Mutations in a helical minibinder against rubrerythrin

The starting design is a 63-residue minibinder that lays two helices against a largely helical face of rubrerythrin from Eubacteriales. All structures and outcomes described here are computational predictions, plausible but not measured by experiment.

Target sequence: MPDSELDILKTAIVNEMEALQFYILAAQLVKDPETKEAFTFLADEEEMHKDRLTGLYRKIAHNQPVGEVLIEETPSPHIFEPGKAKPESSSLEVSLFHICILMEKASIDFYRQAAENSRREEVKALCRQLADWENSHLEILQRIYDHLKEEWWRQQGFSAA

Starting binder: SRRQVAEDNAVFLEAPDEALDRLQPYVAYLAGGNEGFAEEINRILRGRRREFIRSLERRLAAA

Predicted complex (target, then binder):
Amino acid sequence: MPDSELDILKTAIVNEMEALQFYILAAQLVKDPETKEAFTFLADEEEMHKDRLTGLYRKIAHNQPVGEVLIEETPSPHIFEPGKAKPESSSLEVSLFHICILMEKASIDFYRQAAENSRREEVKALCRQLADWENSHLEILQRIYDHLKEEWWRQQGFSAA
Amino acid sequence: SRRQVAEDNAVFLEAPDEALDRLQPYVAYLAGGNEGFAEEINRILRGRRREFIRSLERRLAAA
């Protein structure tokens, strides 16, 4: 039983490291300062997720009491405010946001399935919270991506007459 | 146990490497056949990987 729970948590930690590294990369590749800040903030949130999962992993692995599991903070609703960040409608930035969306969708699916498969209430509860957290990221990224695609069409001369 | 501690350490030290490997299809997608750009992206990722490993080693030494 502990091995299957630890396998879930190992996979989650690698997934969070993947997202963390990608958000840092994205922040370095974009030019707009507010877009850089938004990606940096997303990276910080994935690092917080990784640290919480790591703590839970160690407590379960060492048969220690598991205290408070859930994260008290909530996802910021103001990342990528439409009137502030101005990502470029370039093939690079469109691709970066597309990849972010794909990663967040995969993360949501993983956490929902992990919550169903886990037999420990602490792991189930954290995975449900993280699925909801990653869904809030997806909603923000999807809005920006849709805006970038609309601007891309406009630059290509597809504006309605 | 000592085996369990060793397993924990393997997870924390291997995660940055595994994450970097998982990112390679995205690097290829972003680079679109431009080898210079792919190399630039991978230099950024390798720098971050070294930073992550150093941070993990520091935490393990403090434990």
């Amino acid at each position: 039983m502990p091995d299957s729970e630890l396998d879930i948590l190992k996979t989650a930690i690698v997934n969070e490291m993947e997202a963390l590294q990608f958000y840092i990369l994205a922040a370095q590749l974009v030019k707009d300062p507010e877009t850089k800040e938004a990606f940096t903030f997303l990276a910080d949130e994935e690092e917080m997720h990784k640290d919480r999962l790591t703590g839970l992993y160690r407590k379960i692995a060492h048969n220690q009491p598991v205290g408070e599991v859930l994260i008290e903070e909530t996802p910021s609703p103001h990342i990528f405010e439409p009137g502030k960040a101005k990502p470029e409608s370039s093939s690079l930035e469109v691709s970066l946001f597309h990849i972010c969306i794909l990663m967040e969708k995969a993360s949501i699916d993983f956490y929902r399935q992990a919550a169903e498969n886990s037999r420990r209430e602490e792991v189930k509860a954290l995975c449900r919270q993280l699925a909801d957290w990653e869904n809030s990221h997806l909603e923000i990224l999807q809005r920006i991506y849709d805006h970038l695609k609309e601007e891309w069409w406009r630059q290509q001369g597809f504006s309605a007459a | 146990s000592r085996r369990q501690v060793a397993e924990d350490n393997a997870v924390f030290l291997e995660a940055p490497d595994e994450a970097l490997d998982r990112l390679q299809p995205y690097v290829a997608y972003l680079a679109g056949g431009n080898e210079g750009f792919a190399e630039e992206i991978n230099r950024i990722l390798r720098g971050r990987r070294r930073e992550f490993i150093r941070s993990l080693e520091r935490r393990l030494a403090a434990a």

The binder's first helix makes most of the contacts. Its Asp8 and Phe12 meet the target around Thr54, Arg58 and His62, Ala19 and Leu23 sit by target Glu18, and Tyr26 and Leu30 rest on target Ile99. From the second helix, Phe37, Ile41 and Ile44 cover a patch formed by target Leu25, Leu29 and Leu92. Each variant mutates the parent, meaning the best design so far.

1. L20V and F37H change a leucine that grazes target Gln21 and a phenylalanine that packs on target Leu29 and Leu92. The variant scores below the parent and is set aside. It has no reliable pose to inspect. A polar histidine may suit the leucine patch poorly, but the two mutations are not separated here.

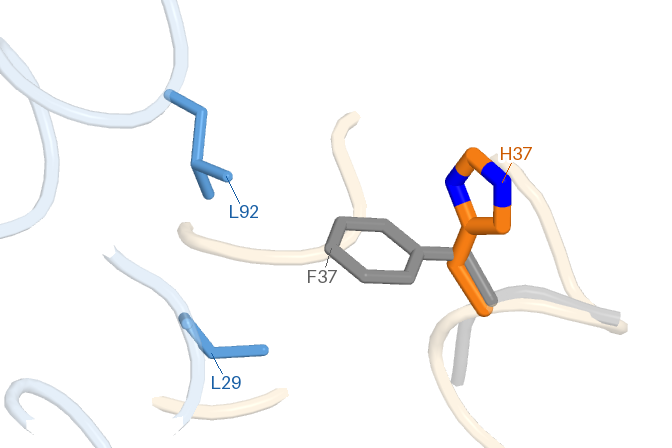
F37H beside target Leu29 and Leu92, with the old side chain gray, the new one orange and target residues blue. In every panel, a dashed line is a polar contact in that particular model; only those that persist from model to model count as bonds in the text.

2. Q4E and I41M replace Gln4, against target His62, and Ile41, against target Leu25. Predicted binding is much stronger, and this becomes the parent. Glu4 keeps the histidine contact, while Met41 reaches both Leu25 and Leu29 of the target. Elsewhere, binder Arg59 gains a salt bridge to target Asp51. The longer, flexible methionine plausibly covers the hydrophobic patch better, though either mutation could contribute.

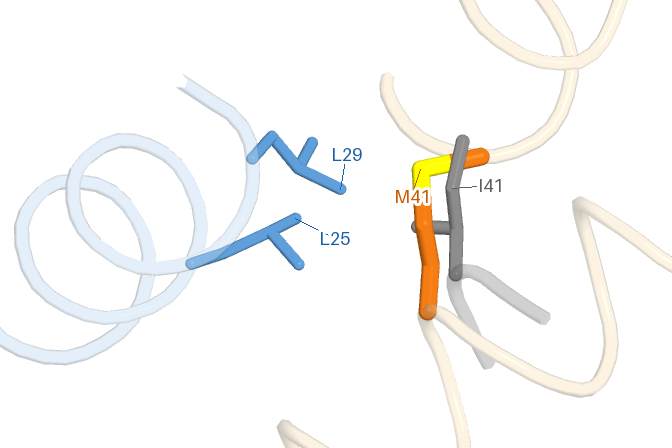
I41M with target Leu25 and Leu29.

3. R59Y changes the second-helix arginine that pairs with target Asp51. Predicted affinity falls sharply, so Arg59 stays. The model cannot place this variant with confidence. Loss of the charge pair is one possible cause, and a poor fit of the ring is another.

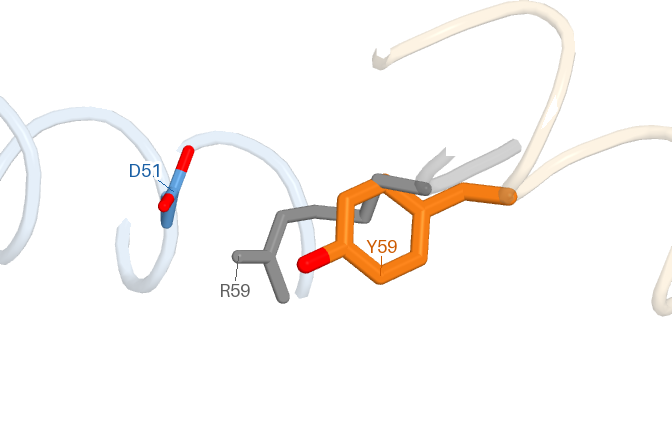
R59Y near target Asp51.

4. R48Y replaces an arginine lying against target Ile24. The variant scores level with the parent, which is kept. Tyr48 touches target Gln21 and Ile24, but the binder shifts, gaining some contacts while Asp8 loses its hydrogen bond to target His62 and Phe12 leaves target Thr54. The gains and losses appear to cancel.

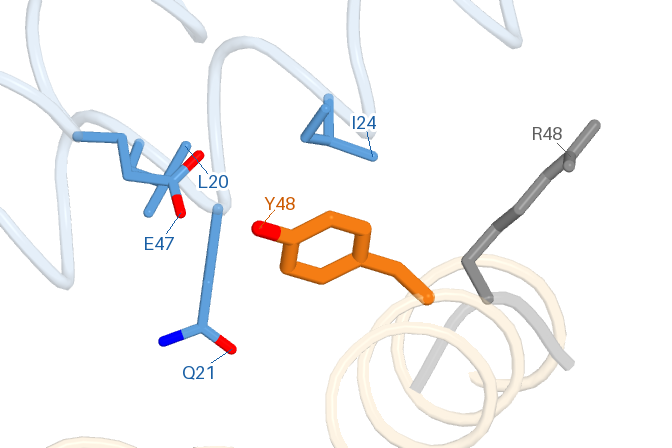
R48Y with target Leu20, Gln21, Ile24 and Glu47.

5. P16F alters a first-helix proline that rests on target Met17. The modelled interaction gets much stronger, and Phe16 joins Glu4 and Met41 in the new parent. The ring spans target Met17 and Gln21, and binder Arg48 gains a hydrogen bond to that glutamine, although Leu45 loses its packing. The larger surface probably helps, as may removing a proline, whose backbone cannot donate a helical hydrogen bond.

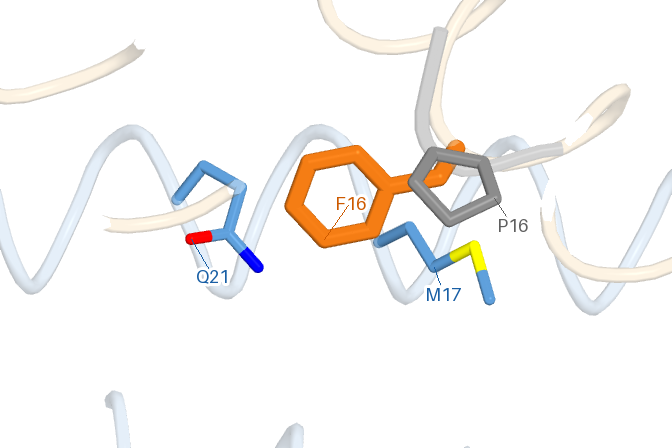
P16F with target Met17 and Gln21.

6. E4Q restores the starting residue against target His62, and E40R changes a glutamate that only brushes target Leu29. Predicted affinity holds steady, and neither is retained. Both new residues make the same contacts as the old. The charge at position 4 thus seems unimportant, which points to Met41 as the likelier source of the gain in variant 2.

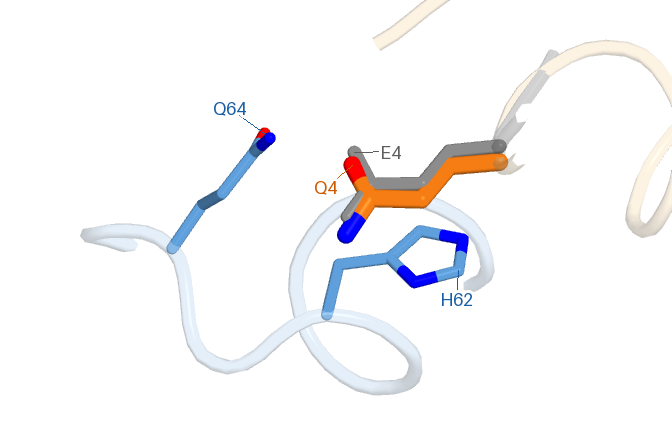
E4Q with target His62 and Gln64.

7. V11F and L23Y enlarge Val11, on target Lys10 and Tyr57, and Leu23, on target Glu18, Gln21 and Phe22. The pair is expected to reduce affinity greatly and is dropped. Tyr23 keeps those neighbors and adds hydrogen bonds to the target backbone, but Phe11 moves to target Ile13, Val66 and Gly67. The binder shifts, and Asp8 loses target Arg58 and His62. One or both rings may be too bulky for the parent's pose.

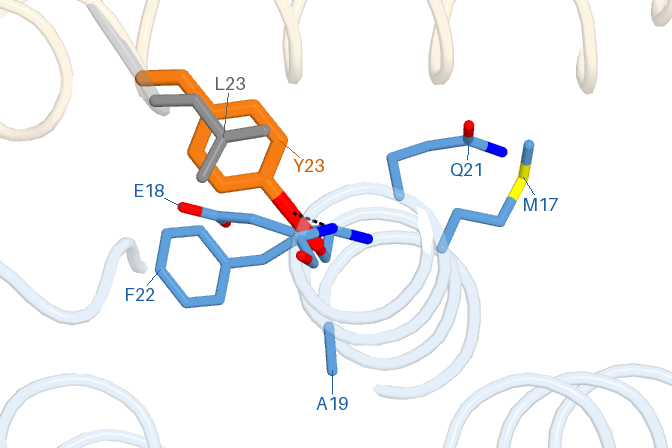
L23Y with target Met17, Glu18, Gln21 and Phe22.

8. L20Y and Y29L change Leu20, at the fringe of target Gln21, and Tyr29, which packs on target Ile99. Predicted binding is about the same, and the parent stands. Tyr20 finds no lasting partner and Leu29 scarcely reaches the isoleucine, while binder Leu30 picks up target Leu92. Both mutated positions look peripheral.

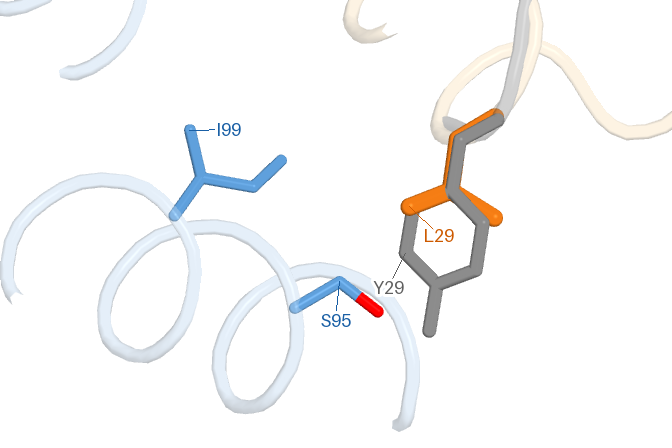
Y29L with target Ser95 and Ile99.

9. E14M removes a glutamate paired with target Lys10, and R48Q replaces the arginine on target Gln21 and Ile24. With little change in the modelled interaction, neither goes forward. Met14 makes no steady contact, while Gln48 packs on both of the arginine's partners and hydrogen-bonds to the backbone of target Gln21. The lost salt bridge may be worth little, or new packing elsewhere may offset it.

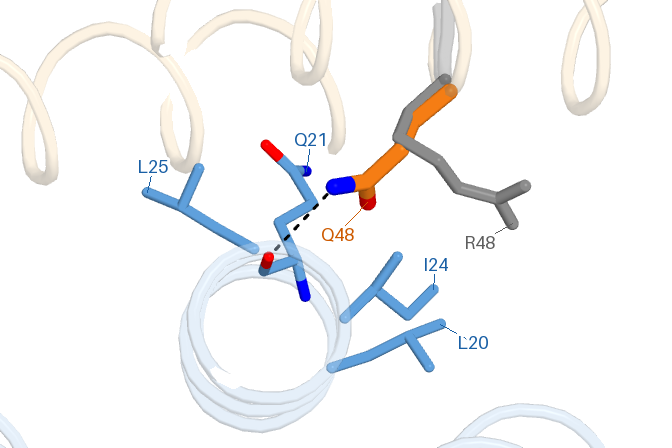
R48Q with target Leu20, Gln21, Ile24 and Leu25.

10. Y26R and E40V replace Tyr26, on target Ile99 and Met103, and Glu40, at the edge of target Leu29. The variant scores about even with the parent and is not adopted. Arg26 keeps the tyrosine's partners and adds a salt bridge to target Glu18, while Val40 has no stable contact. Arginine's long aliphatic stem can apparently stand in for the ring.

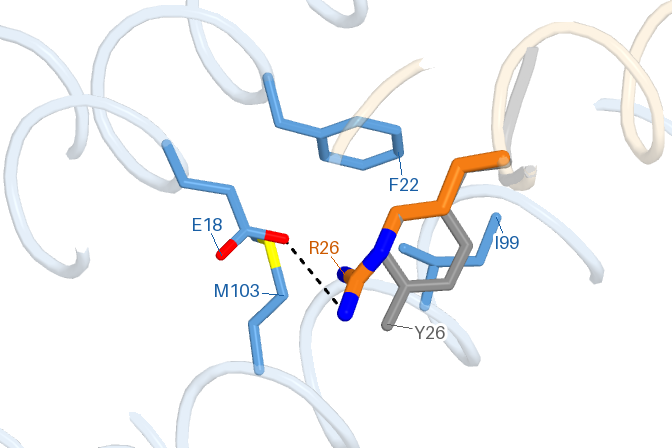
Y26R with target Glu18, Phe22, Ile99 and Met103.

11. L23H changes only the leucine seated among target Glu18, Gln21 and Phe22. Predicted binding is far weaker, so Leu23 remains. His23 hydrogen-bonds to target Gln21 but loses the other two neighbors, and binder Asn9 and Arg48 lose their hydrogen bonds to target Arg58 and Gln21. The rigid ring probably fits this site less well than leucine does.

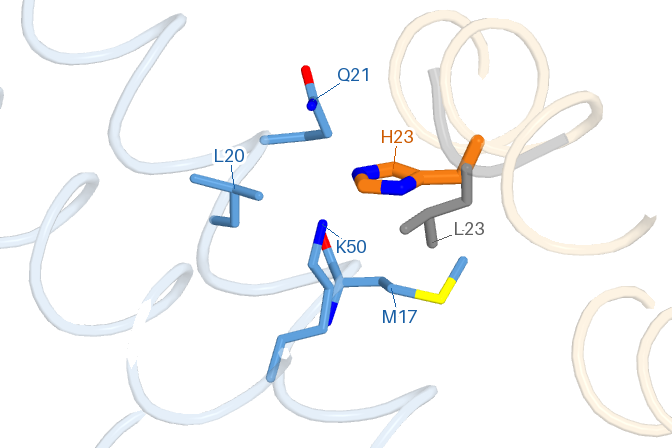
L23H with target Met17, Leu20, Gln21 and Lys50.

12. D8L replaces an aspartate that forms a salt bridge with target Arg58 and a hydrogen bond with target His62. Predicted affinity is essentially unchanged, and the parent is kept. Leu8 packs on both residues and on target Tyr57, while binder Asn9 loses its hydrogen bond. Nonpolar contact seems to make up for the missing polar bonds.

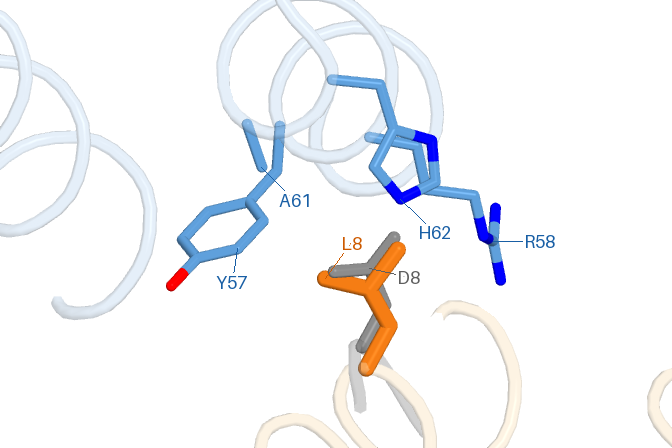
D8L with target Tyr57, Arg58, Ala61 and His62.

13. A15E and L23R put charges at Ala15, which lightly touches target Ile13, Val14 and Met17, and at Leu23, on target Glu18, Gln21 and Phe22. The variant scores far below the parent and is discarded. No dependable pose emerges. Either long, charged side chain could be hard to accommodate against these partly nonpolar surfaces.

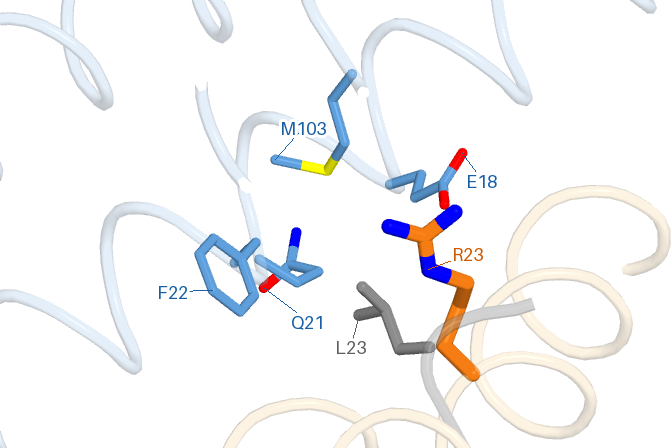
L23R near target Glu18, Gln21, Phe22 and Met103.

14. E4D shortens the glutamate against target His62. The modelled interaction is much as before, so Glu4 stays. Asp4 still reaches the histidine, suggesting that small differences in length matter little here.

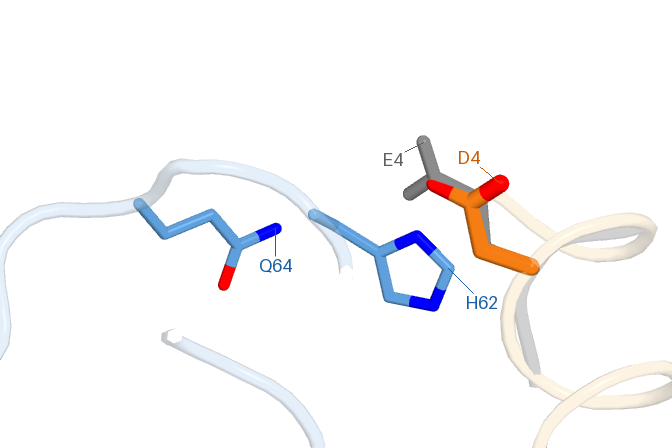
E4D with target His62 and Gln64.

15. L23N and I44T introduce polar residues at Leu23, on target Glu18, Gln21 and Phe22, and at Ile44, on target Leu25 and Gln28. Predicted binding stays comparable, and the parent is unchanged. Asn23 hydrogen-bonds to target Gln21 and the backbone of target Glu18. Thr44 keeps its packing and adds a hydrogen bond to target Gln28. Asparagine is close to leucine in size, so shape may matter more than polarity at position 23, although Thr44 could be masking a cost.

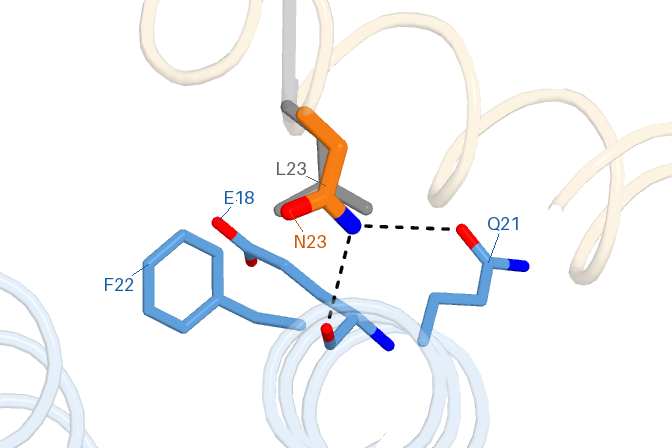
L23N with target Glu18, Gln21 and Phe22.

16. F12Y and L30K alter Phe12, on target Ile13, Thr54, Tyr57 and Arg58, and Leu30, on target Phe22, Ser95, Leu96 and Ile99. Predicted affinity falls steeply, and both are left behind. Tyr12 moves toward target Lys50 and hydrogen-bonds to target Asp51, keeping only Thr54 of its former partners. Lys30 loses target Phe22 and Leu96, and binder Asp8 loses target His62. Added polarity likely disrupts one or both packing sites.

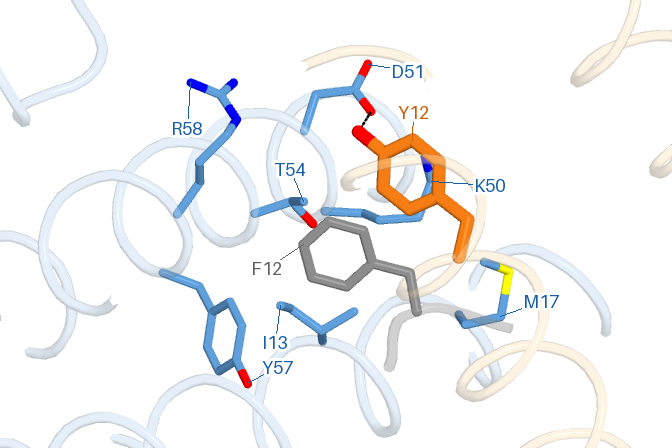
F12Y with target Ile13, Lys50, Asp51, Thr54, Tyr57 and Arg58.

17. L20V, on its own, trims the leucine that grazes target Gln21. The variant scores on a par with the parent and is not taken up. Val20 makes no persistent contact. This tolerance makes F37H the likelier cause of the loss in variant 1, although that variant had a different parent.

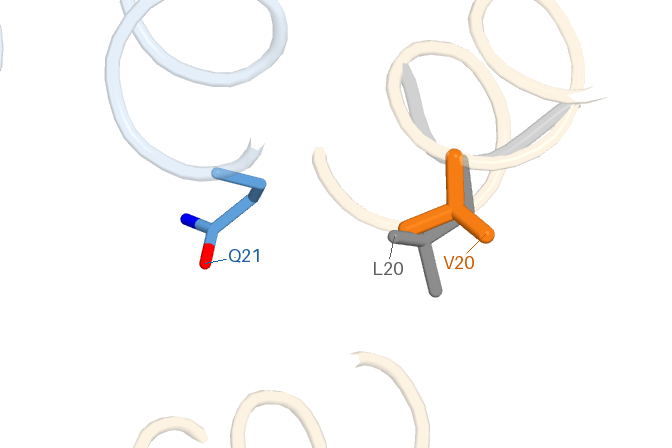
L20V beside target Gln21.

The best design carries Q4E, P16F and I41M. Its predicted binding is much stronger than that of the starting design, and its interface is modelled with confidence.

Final binder: SRREVAEDNAVFLEAFDEALDRLQPYVAYLAGGNEGFAEEMNRILRGRRREFIRSLERRLAAA

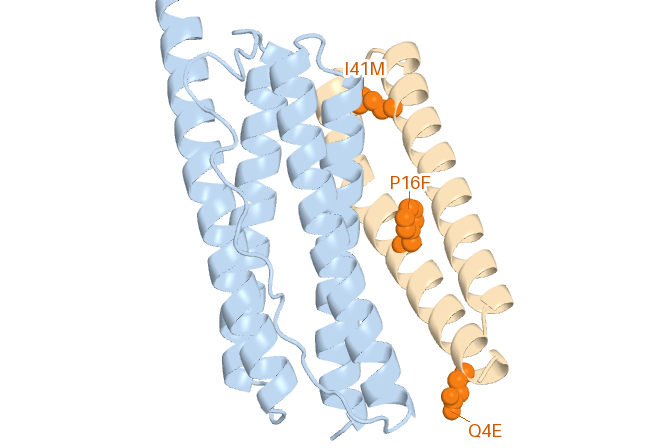
The final complex, with the target pale blue, the binder pale orange and side chains that differ from the start as orange spheres.

The predictions favor broad nonpolar coverage of this target. The clearest case is phenylalanine at binder position 16, across target Met17 and Gln21. Methionine at 41, alongside Phe37, appears to suit the target's Leu25, Leu29 and Leu92 patch. Phe12, by target Tyr57, and Leu30, by target Phe22 and Leu96, are best kept nonpolar, though they were only changed together. Position 23 favors a compact side chain such as leucine, with asparagine tolerated in the company of Thr44. Binder positions 4, 8, 14, 20, 26, 29, 40 and 48 accept the alternatives tried without gain, and added hydrogen bonds or salt bridges do not reliably raise predicted affinity. The predictions argue against histidine at 23 and tyrosine in place of Arg59 and, less certainly, against tyrosine or arginine at 23 and histidine at 37.